Q: The site on this target, a cyclase family protein from Bacillota, poses a mixed problem. An exposed phenylalanine, valines and prolines call for nonpolar cover, yet arginines, a lysine and several aspartates sit among them and call for matched charge. The two chains are these.

Target: MIYDLTWPLHDQMAVYPGDPACQIGRIHTHEKDGVQLTHIALGCHTGTHLDVPRHFVASGQAIESIPLDRFIGPASVIAVPWQPDQPLDLEKADWSGYQHGDFVLLSTDWEHRGDTSAFFQDIPSFAAGTSELLIKKGVRLFGLDLPTVREVVRPGFDKRHMHRTILGNGMIIVESLANLSKLVGKRVWFSAAPLLIPGSDGSPVRAYAQELH

Starting binder, 74 residues: NAYDELEALFGEAYEELKKIPEATEADFAELEKAYDKEDDYLEAHISNPDFDVEKFKKEVEAFLDSFLAEVRSR

A model of the two together, with the target as the first chain:
Amino acid sequence: MIYDLTWPLHDQMAVYPGDPACQIGRIHTHEKDGVQLTHIALGCHTGTHLDVPRHFVASGQAIESIPLDRFIGPASVIAVPWQPDQPLDLEKADWSGYQHGDFVLLSTDWEHRGDTSAFFQDIPSFAAGTSELLIKKGVRLFGLDLPTVREVVRPGFDKRHMHRTILGNGMIIVESLANLSKLVGKRVWFSAAPLLIPGSDGSPVRAYAQELH
Amino acid sequence: NAYDELEALFGEAYEELKKIPEATEADFAELEKAYDKEDDYLEAHISNPDFDVEKFKKEVEAFLDSFLAEVRSR
Repeated sequence: MIYDLTWPLHDQMAVYPGDPACQIGRIHTHEKDGVQLTHIALGCHTGTHLDVPRHFVASGQAIESIPLDRFIGPASVIAVPWQPDQPLDLEKADWSGYQHGDFVLLSTDWEHRGDTSAFFQDIPSFAAGTSELLIKKGVRLFGLDLPTVREVVRPGFDKRHMHRTILGNGMIIVESLANLSKLVGKRVWFSAAPLLIPGSDGSPVRAYAQELH
Repeated sequence: NAYDELEALFGEAYEELKKIPEATEADFAELEKAYDKEDDYLEAHISNPDFDVEKFKKEVEAFLDSFLAEVRSR
């Protein structure tokens, strides 16, 4: 069974505050033109999308420099349900099924806010040290149902610490995944291949998974 | 840039809070929540040509001064 892990794109959909609007329109219609043609304009970090190192690291790899097998491979799906006013603590997750080198897909139940502006409000942070934990485990791709990654920094303040640290390590991030709650505790074959956009820091994707047996 | 300046303001406040004997873990958590909220606000508005970055900074400085003064007064 193939699980679709992707949110649909809509004209004027909610986006991360400050990001470019998503615009989807029909240039031609069957009624008027005898053919349908759609034009889209959106940011590369709109909807279900990936981040590559260039996003936060000036010398980091852009889309075209990353081999396709960095976006497709075995993944472990783990859960850390969010709680009000508590950081997400990945050390407390069940890692027993994780195999070194797997992609990690994290379900936080944030997907239940769905395709709405609430999805971008009061986004939880990860516990301090989460970036280092992911790197130490050898994670090459970190996918999750949050629209961004944030980490408590102690001492100090740096909301960009997690992006900078894990992208700086060469890790890929896939944000705003859907339907991850259906796969918690499973090992899957995951795919989130980007559009081949030379120089880009990210791409919208069609993300999907198949259970591994 | 404005994000670096915000981080520096909160970093300075954090170091001052550490020096206050009456400061509690809840006070540090409150400072962290305030930083997250101000950074979110900055992200949402900094690309707006009408956004007054200097006014924003002054309001953050005033908040931090009041926060520390309250903790010191205990």

How does the starting design meet that patch?

A: With its first two helices. On the binder's helix 1, Y3 packs against the target's R160, while E7, F10 and Y14 lie against the target's F157. On helix 2, L31 also covers F157, E32 pairs with R154, K33 with D85, and D39, D40 and E43 face the basic residues R150, K159 and R160. Structures and outcomes alike are computed, read from a model's own judgment of the interface; nothing here is measured, and whether any of these designs really binds is unknown.

Q: The first round combines three replacements: Y14Q on helix 1, D36V on helix 2 and E61Q on helix 3. What happens?

A: In the starting design, Y14 packs on the target's F157, D36 packs on K159 and hydrogen-bonds to it through its own backbone, and E61 touches nothing on the target. Predicted binding is improved, so all three are carried forward. Q14 stays against F157, V36 makes only slight contact with R150, V153 and K159, and Q61 still touches nothing. Elsewhere, the binder's E43 gains a salt bridge with K159. The three changes arrive together, so the gain can't be assigned to any one of them.

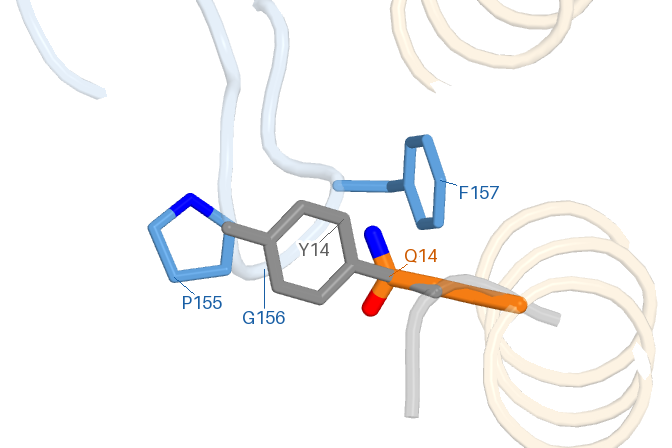
Y14Q beside the target's P155, G156 and F157, with the old side chain in gray, the new one in orange and the target's residues in blue. These views use one predicted model apiece and draw its polar contacts as dashes; the text goes by what most predictions agree on, which may be fewer bonds.

Q: Next comes a single replacement, E22Q, in the loop between helices 1 and 2. Does losing that charge matter?

A: E22 has no steady contact with the target. Predicted binding is unchanged, and the best design so far keeps E22. Q22 makes no contact either, which probably explains why the swap has so little effect.

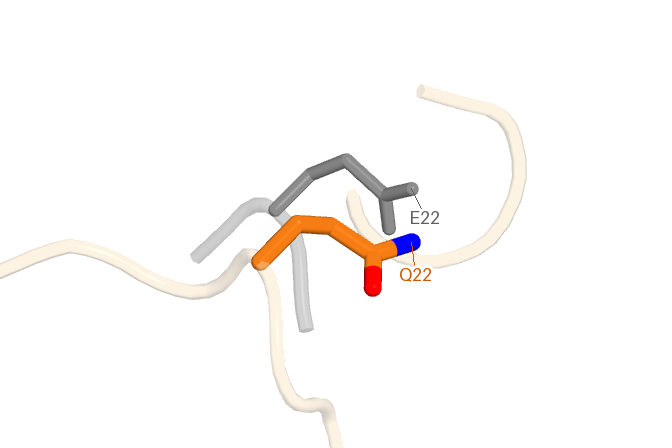
E22Q in the binder's loop, with no target residue close enough to be drawn.

Q: What about E43K on helix 2, which reverses a charge?

A: E43 hydrogen-bonds to the target's Y16, packs on it, and forms salt bridges with K159 and R160. With lysine there, predicted binding is much weaker, and E43 stays. K43 finds a salt bridge with the target's D19 but loses every contact E43 had. The likely reason is charge: a positive side chain is poorly suited to a spot beside K159 and R160.

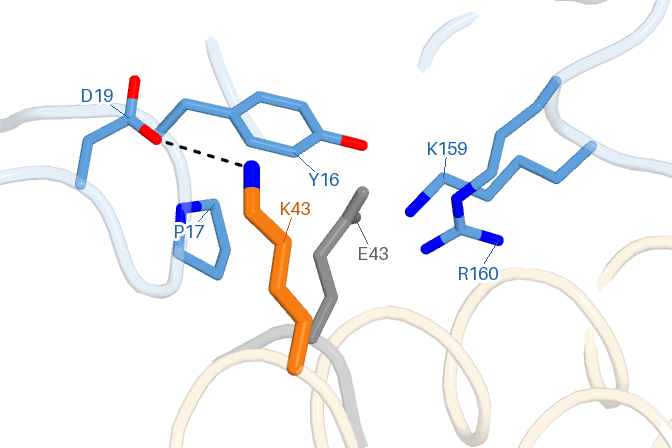
E43K near the target's Y16, P17, D19, K159 and R160.

Q: Now four replacements at once: E30A, Y41K and H45N on helix 2, and D50S in the loop after it. Can residues like these matter?

A: None of the four old residues touches the target. Even so, predicted binding is improved, and all four join the best design so far. The new residues make no contact themselves. Elsewhere, the side chain of Q14 now hydrogen-bonds to the backbone of G156, E32 packs on F157 and V36 packs on R150, while Y35 lets go of V153. The same shifts accompany E43K, which does much worse, so the contacts don't explain this gain.

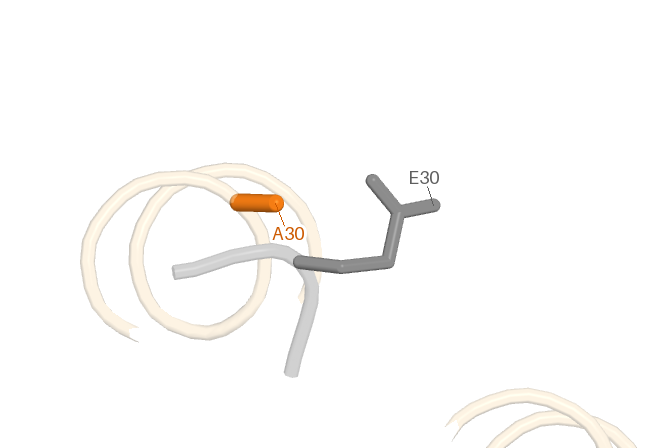
E30A on helix 2, with no target residue close enough to be drawn.

Q: Position 14 comes up again, alone this time: Q14L. Would a nonpolar side chain do better next to F157?

A: Q14 packs on F157 and its side chain hydrogen-bonds to the backbone of G156. Predicted binding is reduced with leucine, so Q14 remains. L14 still packs on F157, but the hydrogen bond is gone. Leucine's side chain can't form one, and that is the probable cost.

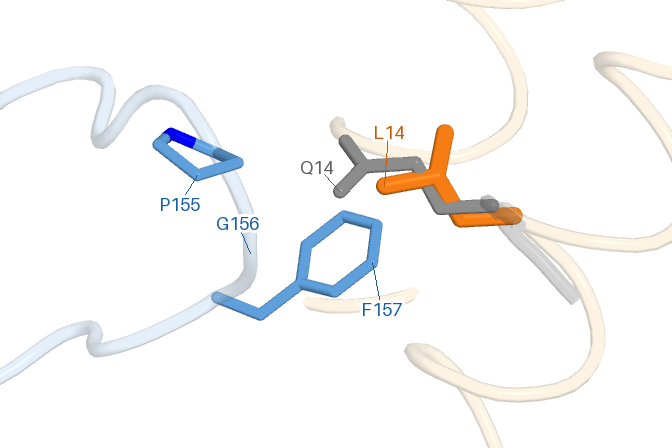
Q14L beside the target's P155, G156 and F157.

Q: The next round is E32W on helix 2, a charged side chain exchanged for a large aromatic one. What does it give up?

A: It gives up a salt bridge with the target's R154; E32 also packs on F157. Predicted binding is stronger, and W32 is carried forward. The tryptophan packs on S125, E151, V152, V153 and F157, and hydrogen-bonds to S125. Its broad, largely nonpolar surface probably suits the valines and phenylalanine here better than a carboxylate does, enough to outweigh the lost ion pair.

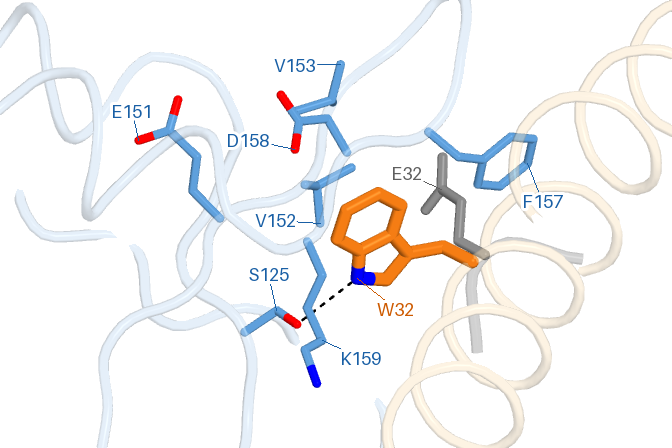
E32W among the target's S125, E151, V152, V153, F157, D158 and K159.

Q: And F28Y, also on helix 2, which only adds a hydroxyl?

A: F28 packs on the target's R154. Predicted binding is unchanged, so the best design so far keeps F28. Y28 packs on R154 in the same way; both side chains are aromatic and similar in size, which may be why they come out level.

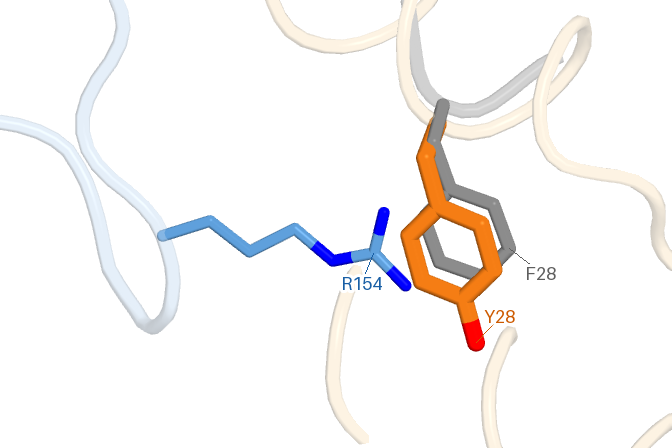
F28Y against the target's R154.

Q: Four replacements follow: E7N on helix 1, with W32D, Y35W and D39N on helix 2. How does the interface take that?

A: Before the change, E7 packs on F157 with its charge uncomfortably near D158, and W32 covers the S125 to V153 stretch and F157. Y35 packs on F157, D158 and K159 and hydrogen-bonds to the backbone of K159, while D39 pairs with K159 and R160. Predicted binding is much reduced, and none of the four is kept. The model no longer settles on a placement for the binder, so there are no new contacts to read. Losing both the tryptophan's nonpolar cover and D39's charge may contribute, but the round can't separate them.

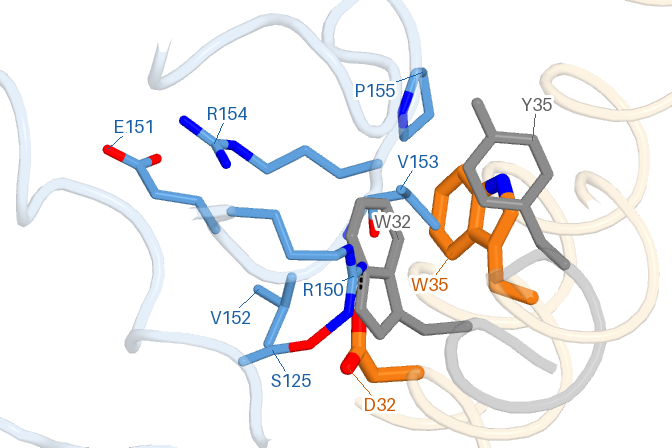
W32D and Y35W near the target's S125, R150, E151, V152, V153, R154 and P155.

Q: What of L31F, E43Y and A44D, all on helix 2?

A: L31 packs on F157, E43 holds Y16, K159 and R160, and A44 packs on the target's P17. Predicted binding falls sharply, and all three are dropped. Once more the placement is too uncertain for contacts to be assigned. E43Y removes a negative charge facing two basic residues, a plausible part of the loss, though the other two changes can't be cleared.

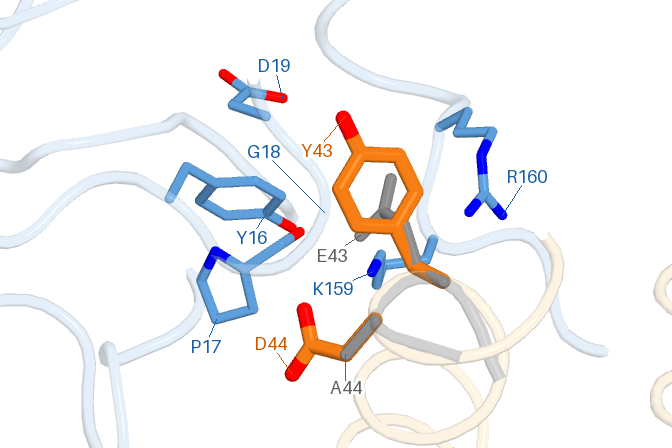
E43Y and A44D laid onto the earlier design's pose, near the target's Y16, P17, G18, D19, K159 and R160.

Q: Next, Y3Q and F10A on helix 1 come with F28Y on helix 2. Is helix 1 as sensitive?

A: Y3 packs on the target's R160, F10 on F157 and F28 on R154. Predicted binding is far weaker, and the best design so far stands. No trustworthy pose emerges. F28Y alone makes no difference, so suspicion falls on Y3Q and F10A, which both remove aromatic packing; which of them matters more is unresolved.

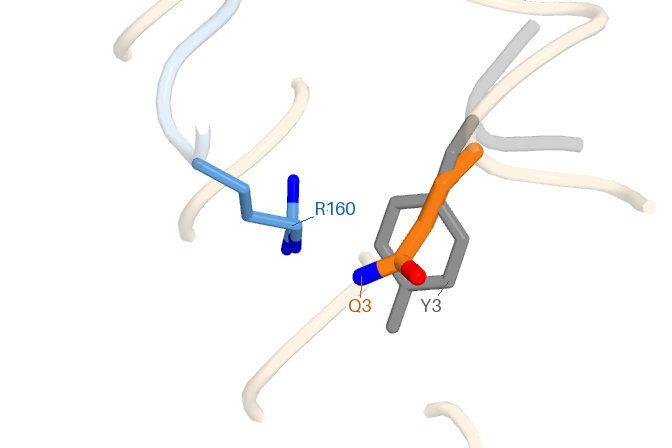
Y3Q beside the target's R160.

Q: Another set of four: E7N and Q14Y on helix 1, W32E on helix 2 and N48D in the following loop. What do they do together?

A: E7 packs on F157, Q14 pairs with the G156 backbone, W32 spans S125, the valines and F157, and N48 touches nothing. Predicted binding is much weaker, so all four are set aside. N7 hydrogen-bonds to the backbone of F157, Y14 packs on R154, P155 and F157, and E32 recovers its salt bridge with R154. Those gains don't make up the difference. The smaller nonpolar cover at position 32 is a likely contributor, not a proven sole cause.

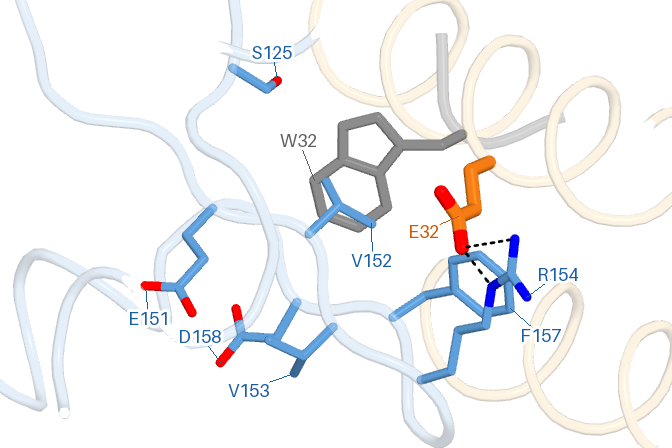
W32E near the target's S125, E151, V152, V153, R154, F157 and D158.

Q: Then Q14Y again, now with W32E, V36D and A44L. Could an acid at 36 help by facing R150?

A: In the best design so far, V36 packs on R150 and A44 on P17, with Q14 and W32 as before. Predicted binding is much reduced, and nothing is carried forward. D36 does form a salt bridge with R150, and L44 still packs on P17, but Y14 lacks the hydrogen bond to G156 and E32 only grazes R154 and F157. The shrunken contact at 32 again looks costly, with the blame shared among four changes.

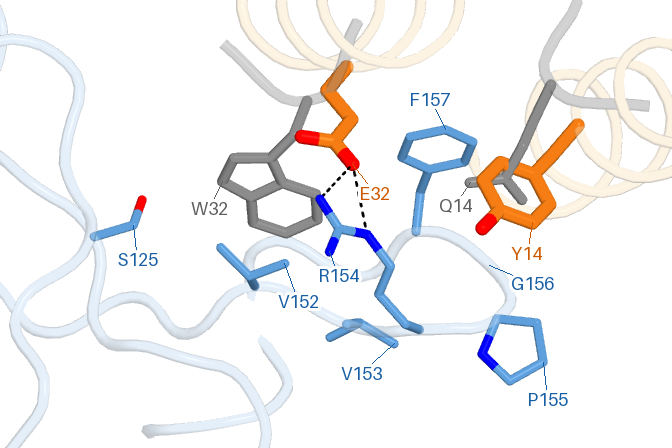
W32E and Q14Y near the target's S125, V152, V153, R154, P155, G156 and F157.

Q: How about K18Q on helix 1 with E25K and V36F on helix 2?

A: K18 has only slight contact with the target's P155, E25 forms a salt bridge with R154, and V36 packs on R150. The result is a large drop in predicted binding, and the three old residues stay. The binder's position is not predicted reliably enough to list contacts. E25K sets a positive charge where R154 had a negative partner, so repulsion may play a part.

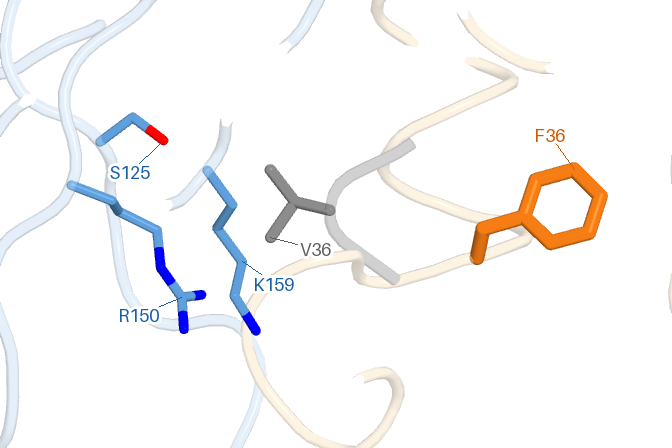
V36F laid onto the earlier design's pose, near the target's S125, R150 and K159.

Q: Position 14 alone once more: Q14F. Does an aromatic ring succeed next to F157?

A: Q14 offers its packing on F157 and its hydrogen bond to the G156 backbone. Predicted binding is weaker with phenylalanine, and Q14 is retained. F14 packs on both R154 and F157, yet the hydrogen bond disappears. As with leucine, a side chain unable to form it is the likely weakness.

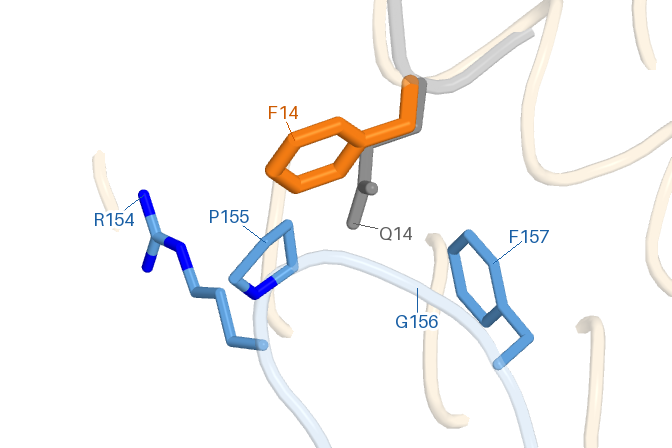
Q14F beside the target's R154, P155, G156 and F157.

Q: The following round holds F10Y and K18Y on helix 1 and E25K on helix 2. Is a tyrosine tolerated at 10?

A: F10 packs on F157, K18 lightly meets P155, and E25 pairs with R154. Predicted binding is much weaker, and the best design so far is unchanged. None of the three new residues keeps steady contact with the target. The reversed charge at 25 is again a reasonable suspect, but F10Y is never tested alone, so its own effect stays open.

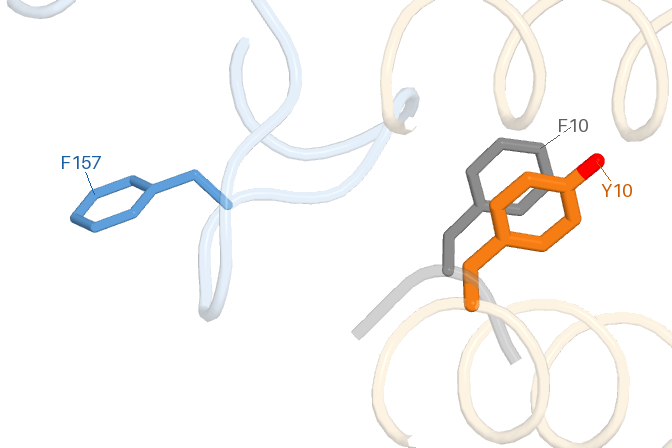
F10Y beside the target's F157.

Q: And E7N, Q14Y and F28L together?

A: E7 packs on F157 near D158, Q14 holds F157 and the G156 backbone, and F28 packs on R154. Predicted binding is reduced, though less severely than in the previous round, and none of the three is adopted. N7 hydrogen-bonds to the backbone of F157, Y14 packs on P155 and F157, and L28 scarcely meets R154. Losing the bond to G156 and the aromatic contact with R154 may both count.

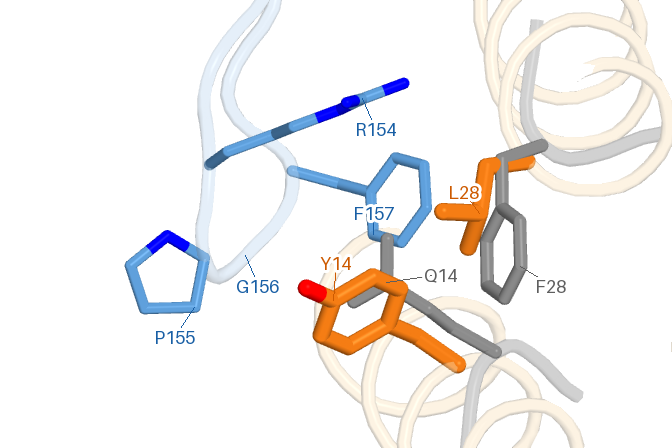
Q14Y and F28L near the target's R154, P155, G156 and F157.

Q: Last, four on helix 2: W32Q, K33Y, Y35W and A44Q. What becomes of the interface?

A: W32 covers S125, the valines and F157; K33 pairs with the target's D85; Y35 holds F157, D158 and K159; A44 packs on P17. Predicted binding is much reduced, and all four are rejected. The model gives no dependable placement. Losing the tryptophan's cover and K33's charge match are plausible causes that can't be told apart.

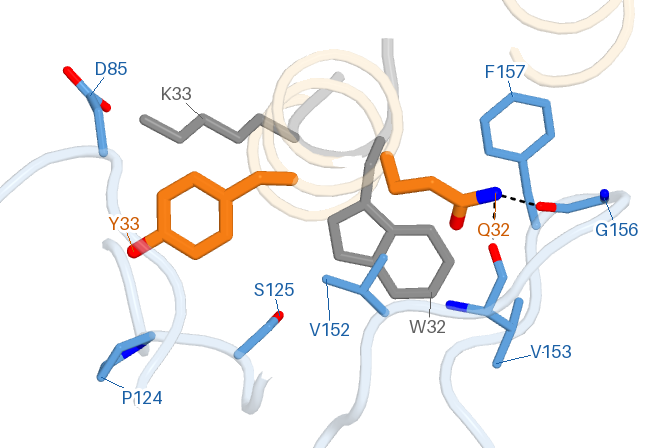
W32Q and K33Y near the target's D85, P124, S125, V152, V153, G156 and F157.

Q: Which design stands at the end?

A: The one reached with E32W. It carries Y14Q, E30A, E32W, D36V, Y41K, H45N, D50S and E61Q, and its predicted binding is much stronger than the starting design's.

Final binder: NAYDELEALFGEAQEELKKIPEATEADFAALWKAYVKEDDKLEANISNPSFDVEKFKKEVQAFLDSFLAEVRSR

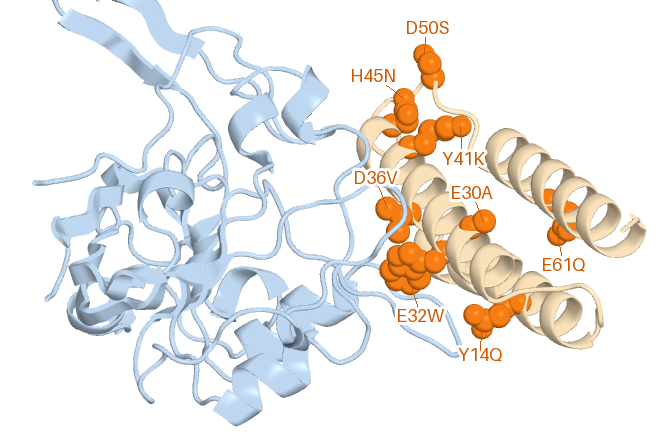
The whole final complex, with the target in pale blue, the binder in pale orange and the side chains that differ from the start as orange spheres.

Q: So what does this target want from a binder?

A: The predictions favor a broad aromatic side chain at 32, over the target's S125, V152, V153 and F157; E32W earns its gain alone, and every round that removes W32 does much worse. At 14 they favor glutamine, which reaches the G156 backbone while packing on F157. Leucine and phenylalanine each do worse there alone, and tyrosine does no better in company. At 43 they favor an acid facing K159 and R160; lysine is a clear thing to avoid.

Other advice is more tentative, because the changes came in groups. It seems prudent to keep E25 opposite R154, D39 near K159 and R160, K33 opposite D85, and the packing of Y3, F10, L31, Y35 and A44. At 28, phenylalanine and tyrosine are interchangeable in the predictions. Finally, residues far from the target are not always neutral: E22Q changes nothing, yet the four replacements that include E30A improve predicted binding for reasons the contacts don't show.